# Shaping a minibinder against a bacterial Hsp90 activator homologue domain

The starting design is a 73-residue minibinder with three helices. Its target is a bacterial protein, Activator of Hsp90 ATPase homologue 1/2-like C-terminal domain-containing protein. Every structure and effect on binding described here is computed rather than measured.

Target sequence: MTTKTEAGPEHVLTLERVIDAPVDKVWRCWTEPELLEKWFCPKPWYVSDAKIDLKPGGEFSSVMHGPNGEKFDNMGVFLEIEPQRRLVTTDAFRPGWIPNGRAFMAAEMRFEDAGGGKTRYIARAMHWNEDTLKEHEQMGFREGWGKAADQLETLAKSL

Starting design: MSSREELREDIRERIERVFRAGPFPDGDETPEELTKRVVRALWKVYGEPPEGISEDEFDEIVREALEEVLAEN

A model of the two together, with the target as the first chain:
């Protein structure tokens, strides 16, 4: 049996921004639960009950709420953490490395000093196959992640 | 399970997993705009309706699936 794991690069959606805030403040917005709740979903959707255990296999979870009472539990873990430089997360597991039967993607966020108190922010959604990439892109990856990044910038600037 | 029911369940699962992945679609959209975007997206994913499903029926199935996902909270 052959496992095909090299399909990742062609199944990646990328959002890149220069955020008008320094890396340490953008990092805080990603790693402090109370801050994550303030920006992570485009309004009028919002986030509650964020849990961040910042270590490989640590919990990365939250509850997203829609304007009509919708509720979506987002459960995942961190895979890799490079302080103030990089985070990798996935919904393929929950804490304890327990497989999650509804894996959708892995996400990589890079934070690079862009000079002048700014951060080059590179967020990548990595999918297992083309169909999943297509549905994410066509259902609003750029709009949703873009709006969230605008909210991230606003919050980071206020810290 | 009928081919319509199988398609509806497949579409429902596809919509739900995108919604769970967050960050979420632009909240400025009206319900009608969101529905239109989701229908268009699923057309791109499938390319064409499965055999035995008309174009109008495909659109209705997508709309029903979206409504179900949003109602499940």
């Amino acid at each position: 049996m052959t496992t095909k794991t090299e399909a990742g690069p062609e199944h990646v959606l990328t959002l890149e921004r220069v955020i008008d805030a320094p890396v340490d403040k953008v990092w805080r917005c990603w790693t402090e639960p109370e801050l994550l709740e303030k920006w992570f979903c485009p309004k009028p959707w919002y986030v509650s009950d964020a849990k961040i255990d910042l270590k490989p296999g640590g919990e990365f979870s939250s509850v997203m709420h829609g304007p009509n009472g919708e509720k979506f539990d987002n459960m995942g873990v961190f895979l890799e953490i490079e302080p103030q430089r990089r985070l990798v997360t996935t919904d393929a597991f929950r804490p304890g490395w327990i497989p999650n039967g509804r894996a959708f993607m892995a996400a990589e966020m890079r934070f690079e000093d862009a000079g002048g108190g700014k951060t080059r922010y590179i967020a990548r959604a990595m999918h297992w196959n083309e169909d999943t990439l297509k549905e994410h892109e066509q259902m609003g990856f750029r709009e949703g992640w873009g709006k969230a990044a605008d909210q991230l910038e606003t919050l980071a600037k206020s810290l | 399970m009928s081919s319509r029911e199988e398609l509806r369940e497949d579409i429902r699962e596809r919509i739900e997993r995108v919604f769970r992945a967050g960050p979420f679609p632009d909240g400025d959209e009206t319900p009608e705009e969101l529905t239109k975007r989701v229908v268009r997206a699923l057309w791109k994913v499938y390319g064409e309706p499965p055999e035995g499903i008309s174009e109008d029926e495909f659109d209705e199935i997508v709309r029903e699936a979206l409504e179900e996902v949003l109602a499940e909270n």

The binder's helix 1 lies across target W45, F72, F104, E135 and M139, and the following loop reaches target G144, W145, K147 and A148. Helix 2 rests against target K134, E135, Q138 and M139, while the end of helix 3 meets target E70 and F72.

Each design is compared with the parent, the best design so far. Replacements carry forward only when a design becomes the new parent.

## V38R, A41M and L42Y

Problem: In helix 2, binder V38 grazes target M139, L42 rests on it, and A41 contacts both Q138 and M139. What happens when all three grow larger?

Solution: Predicted affinity falls sharply. No reliable binding arrangement emerges. Crowding around target M139 is plausible, but no single replacement can be blamed.

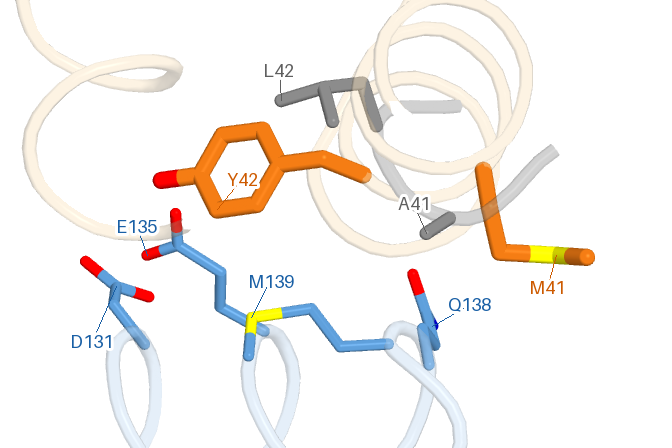
A41M and L42Y near target E135, Q138 and M139, with old side chains gray, new ones orange and target residues blue. Dashes in these pictures mark polar contacts in a single prediction; a bond that most other predictions lack is treated as absent in the text.

## R17L

Problem: Binder R17, in helix 1, lies against target F104 and forms a salt bridge with E135. How does leucine compare?

Solution: The replacement is predicted to be neutral. L17 gives up the bridge but touches target R102 and F104, so nonpolar contact may compensate.

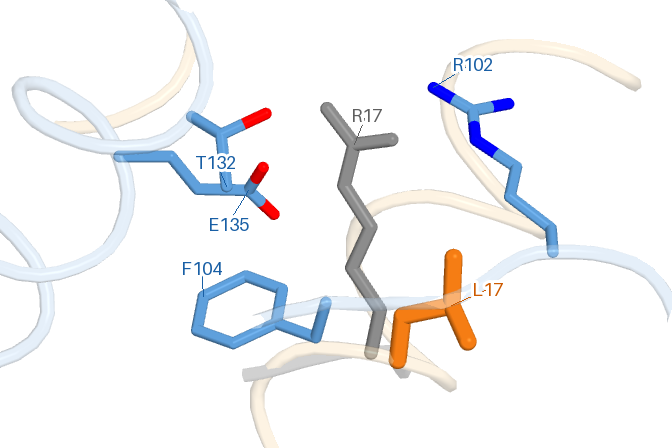
R17L with target R102, F104 and E135.

## K44E

Problem: In helix 2, binder K44 leans on target Q138. What does reversing its charge do?

Solution: Predicted binding is essentially unchanged. E44 still meets target Q138, suggesting that this contact needs no positive charge.

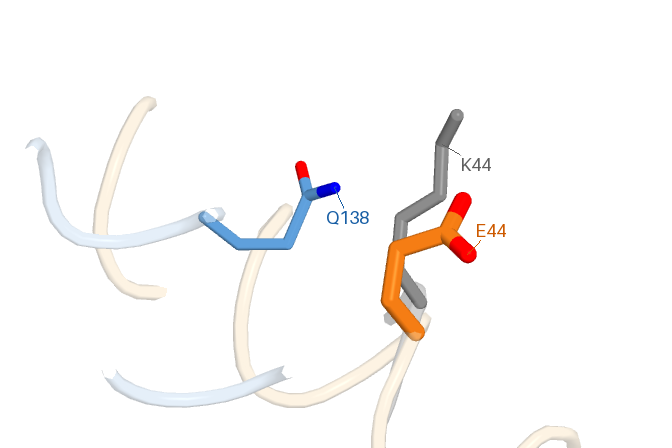
K44E beside target Q138.

## F24E

Problem: Binder F24, in the loop, only brushes target G144. How does an acidic side chain fare here?

Solution: The predicted effect is negative. E24 contacts target W45, while binder R20 and D26 stop packing against target F72 and K147, respectively. A charge may be costly to bury in these largely nonpolar surroundings.

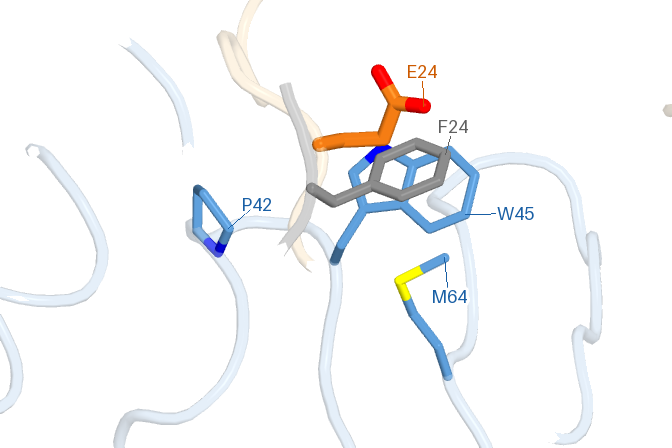
F24E with target P42, W45 and M64.

## R14Y, G27D and R37M

Problem: Binder R14 in helix 1 forms a salt bridge with target E135, and loop residue G27 skims target P42, K43 and P44. Binder R37 in helix 2 hydrogen-bonds to the target's M139 backbone. What follows from replacing all three?

Solution: Predicted binding is greatly reduced, and the binder's placement becomes uncertain. Losing both arginines' polar interactions is a likely cause, though this design cannot separate the three effects.

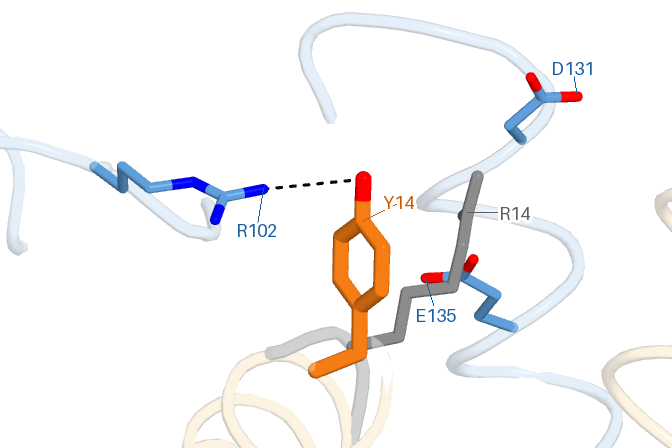
R14Y near target R102, D131 and E135.

## R14F

Problem: Binder R14 both lies against target E135 and pairs with its charge. What does phenylalanine do as the only replacement?

Solution: It is predicted to be strongly deleterious. No dependable complex is modelled. An aromatic ring offers bulk but cannot form a salt bridge, so the charge pairing probably matters.

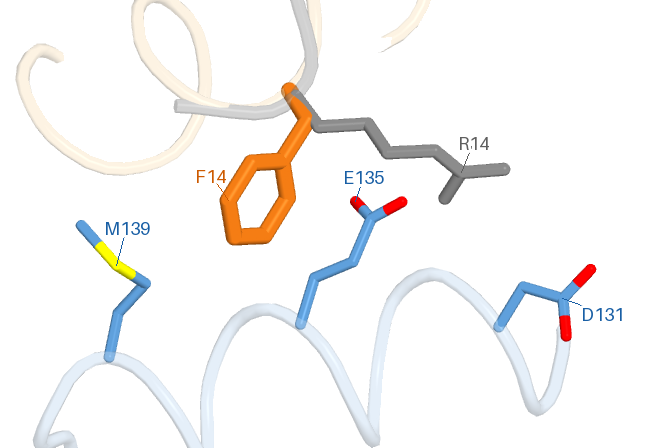
R14F with target D131, E135 and M139.

## F24I

Problem: Binder F24 has just a glancing contact with target G144. What if its ring gives way to branched, nonpolar isoleucine?

Solution: Predicted affinity stays about level. I24 reaches target M139 and G140 without a net gain. Given the glutamate result, this position seems to tolerate hydrocarbon better than negative charge.

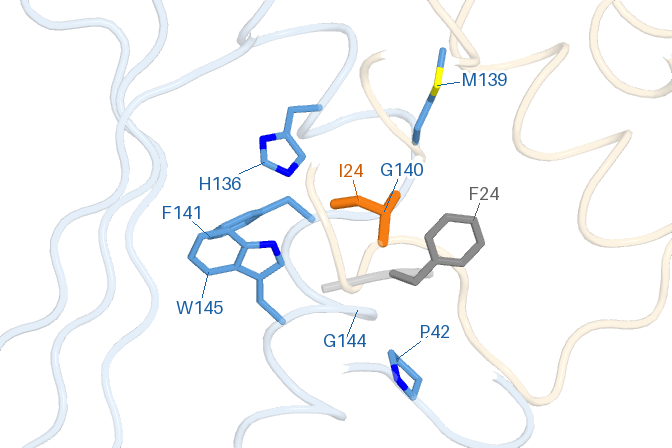
F24I among target M139, G140 and G144.

## A21I, P23R and F24V

Problem: Binder A21, ending helix 1, touches target F104. In the binder's loop, P23 sits against target G144, W145 and A148, and F24 grazes G144. How do these replacements act together?

Solution: Predicted binding is improved, and this design becomes the parent. I21 nestles against target D91, F104 and M105 and makes a backbone hydrogen bond to N74. R23 contacts target F40, W145 and A148, with a hydrogen bond between its backbone and that of W145, while V24 meets target M139. Fuller packing probably outweighs the lost salt bridge between binder D26 and target K147, although each replacement's share is unresolved here.

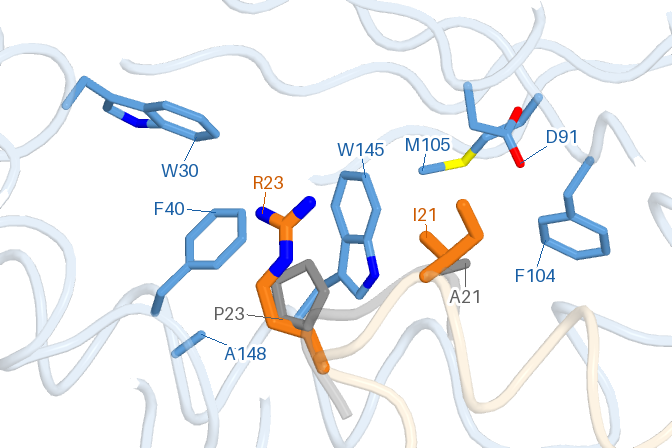
P23R and A21I with target F40, D91, F104, M105, W145 and A148.

## R37G

Problem: Binder R37 reaches from helix 2 to hydrogen-bond with the target's M139 backbone. What comes of removing its side chain?

Solution: The predicted effect is strongly negative. G37 makes no consistent contact, and binder V24 moves from target M139 to W45. The missing hydrogen bond is a likely cause, and glycine may also loosen the helix.

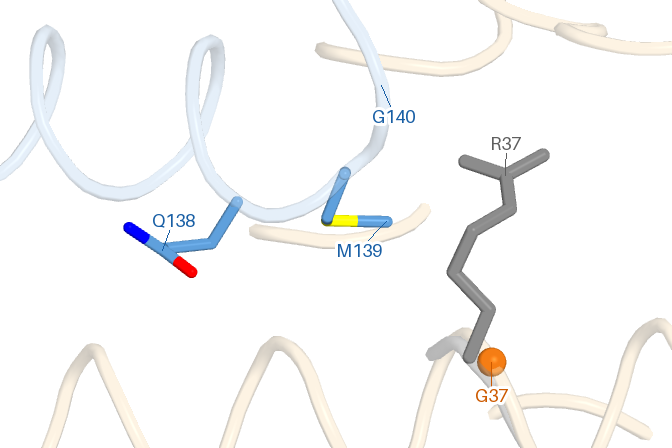
R37G beside target Q138, M139 and G140.

## L42M

Problem: Binder L42, in helix 2, presses against target M139. How does unbranched methionine perform there?

Solution: Predicted affinity falls steeply. M42 scarcely reaches target M139, binder F19 moves from target W45 to M139, and binder V24 does the reverse. Leucine's shape may support the surrounding packing, though the contacts do not fully explain so large a loss.

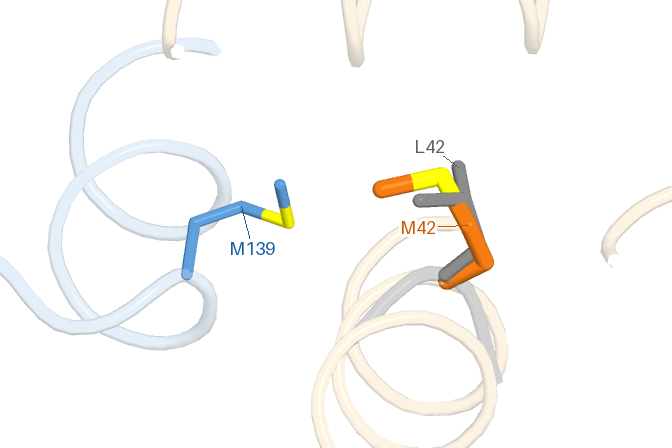
L42M next to target M139.

## L70V

Problem: In helix 3, binder L70 spans target E70 and F72. What does the shorter valine do?

Solution: Predicted binding is reduced. V70 keeps target E70 but loses F72, presumably because it cannot reach the ring.

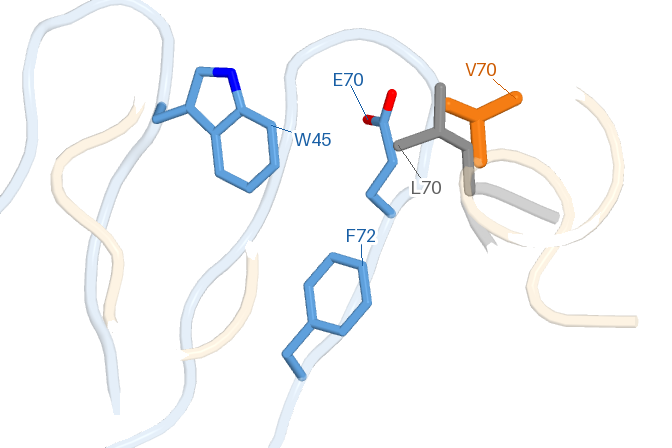
L70V with target W45, E70 and F72.

## R14L, R23P and G27P

Problem: Binder R14 pairs with target E135. In the loop, binder R23 contacts target F40, W145 and A148, and G27 skims target P42 through P44. What do a leucine and two prolines bring?

Solution: The combination is predicted to be highly deleterious. L14 touches target E135 without a salt bridge. P23 lies against target H136 and G140, lacking the backbone bond to W145, and P27 meets target P44. The lost charge pairing probably contributes, as with R14F, but the loop changes may too.

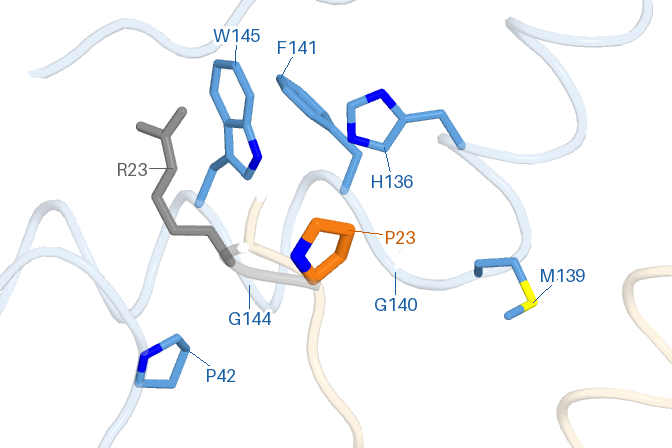
R23P near target H136, G140 and W145.

## R23P

Problem: Binder R23 lies against target F40, W145 and A148 and bonds to the W145 backbone. What if this position alone returns to proline?

Solution: Predicted affinity falls. P23 touches target C41, W145 and A148 but loses F40 and the backbone bond. Arginine therefore appears to contribute to the earlier gain, perhaps through its longer reach and freer backbone.

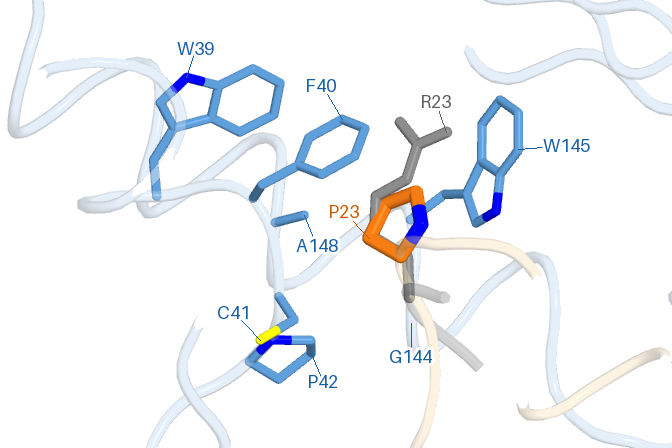
R23P with target F40, C41, W145 and A148.

## E16Y

Problem: In helix 1, binder E16 forms a salt bridge with target R102. How does tyrosine compare?

Solution: The predicted effect is negligible. Y16 rests on target F72 and R102, apparently trading the bridge for packing of similar value.

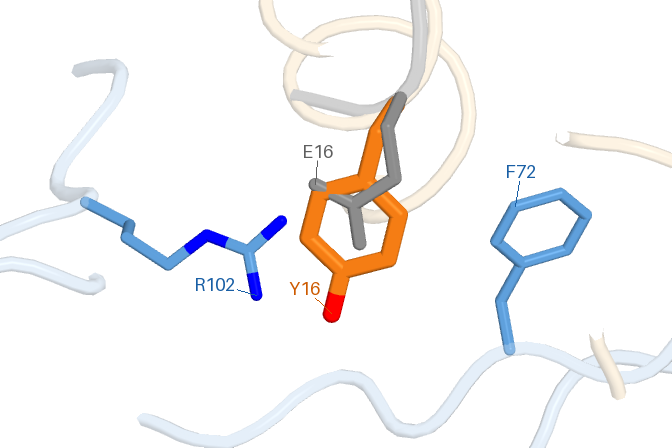
E16Y beside target F72 and R102.

## I21P, R23P and L70E

Problem: Binder I21 contacts target N74, D91, F104 and M105; binder R23 meets target F40, W145 and A148; and binder L70 covers target E70 and F72. What results from two prolines and a glutamate?

Solution: Predicted binding is severely reduced. The binder cannot be placed with confidence. R23P is unfavorable by itself, P21 may distort helix 1, and the new glutamate may repel target E70, but their shares are unknown.

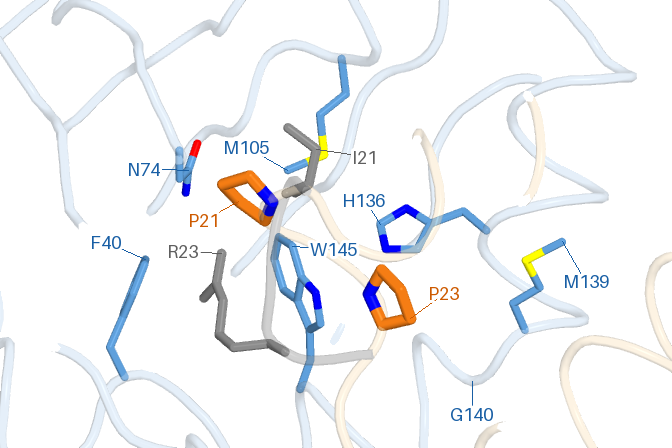
I21P and R23P, overlaid on the parent's pose, with target F40, N74, M105 and W145.

## P25G

Problem: Binder P25, in the loop, rests on target W45. What happens when rigid proline becomes flexible glycine?

Solution: Predicted affinity rises sharply, making this design the new parent. G25 forms a backbone-to-backbone hydrogen bond with target G140. Binder F19, R20 and R23 gain contacts with target M139, N74 and P42, respectively. Binder L42 eases away from target M139, and D28 loses its salt bridge to target K147. Glycine probably lets the loop take a closer-fitting shape that proline forbids.

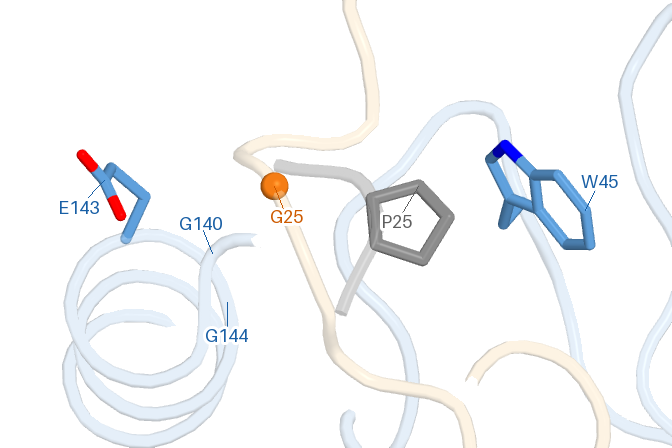
P25G with target W45, G140, E143 and G144.

## R23H, L42I and L70S

Problem: Binder R23 now contacts target F40, P42, W145 and A148. Binder L42 only grazes target M139, and L70 lies across target E70 and F72. How does this set of replacements fare?

Solution: The predicted effect is negative and large. The binder shifts, with H23 against target H136, M139 and W145, and I42 on target E135. H23 hydrogen-bonds to target W145 and S70 to the target's K71 backbone, but binder R14 loses a salt bridge with target D131. The new bonds seem unable to repay the disturbed fit, and no single cause is isolated.

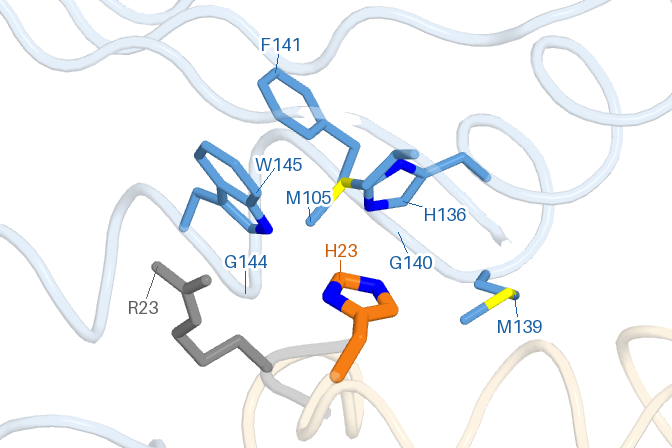
R23H among target H136, M139 and W145.

## K44L

Problem: Binder K44, in helix 2, touches target Q138 and now makes a backbone hydrogen bond with target K134. What does leucine do here?

Solution: The replacement is predicted to be very deleterious. No trustworthy arrangement of the complex appears. Since glutamate is tolerated, albeit in an earlier parent, polarity may matter more here than the sign of the charge.

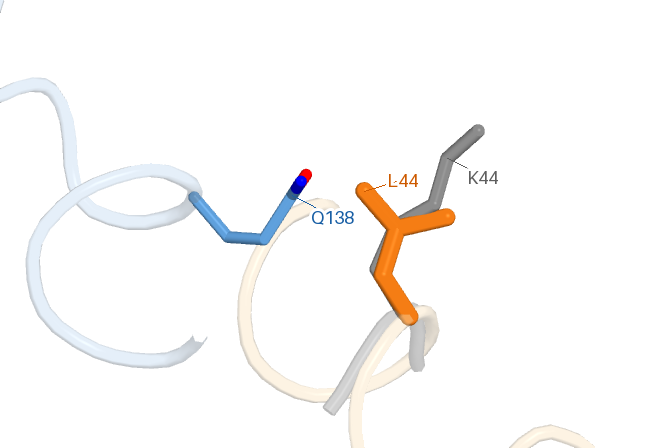
K44L, overlaid on the parent's pose, beside target Q138.

## A21I, P23R, F24V and P25G together

The best design overall carries these four replacements. Its modelled interface is confident, and predicted binding is greatly improved over the start.

Final design: MSSREELREDIRERIERVFRIGRVGDGDETPEELTKRVVRALWKVYGEPPEGISEDEFDEIVREALEEVLAEN

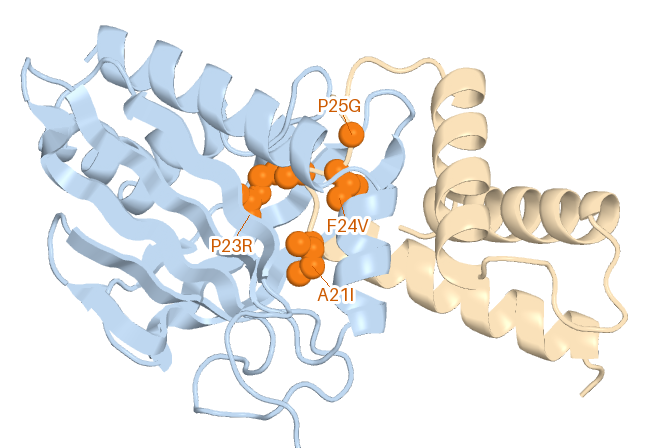
The final complex, with the target pale blue, the binder pale orange and side chains that differ from the start as orange spheres.

## What this target wants from a binder

The predictions favor a close fit where helix 1 turns into the loop. That means glycine at binder position 25 to approach the target's G140 backbone, and arginine rather than proline at 23, along target F40 and W145. Isoleucine at 21 and valine at 24 supply nonpolar contact with target F104, M105 and M139, though neither is tested alone.

Around this region, the predictions favor keeping binder R14 opposite acidic target D131 and E135, and binder R37 on the target's M139 backbone. They also favor leucine at 42, a polar side chain at 44, and leucine at 70 to reach target F72. Binder positions 16 and 17 each tolerate trading a salt bridge for packing.

The modelled results argue against uncharged residues at binder position 14, glutamate at 24, glycine at 37, methionine at 42, leucine at 44 and shorter side chains at 70. They also argue against enlarging positions 38, 41 and 42 together around target M139.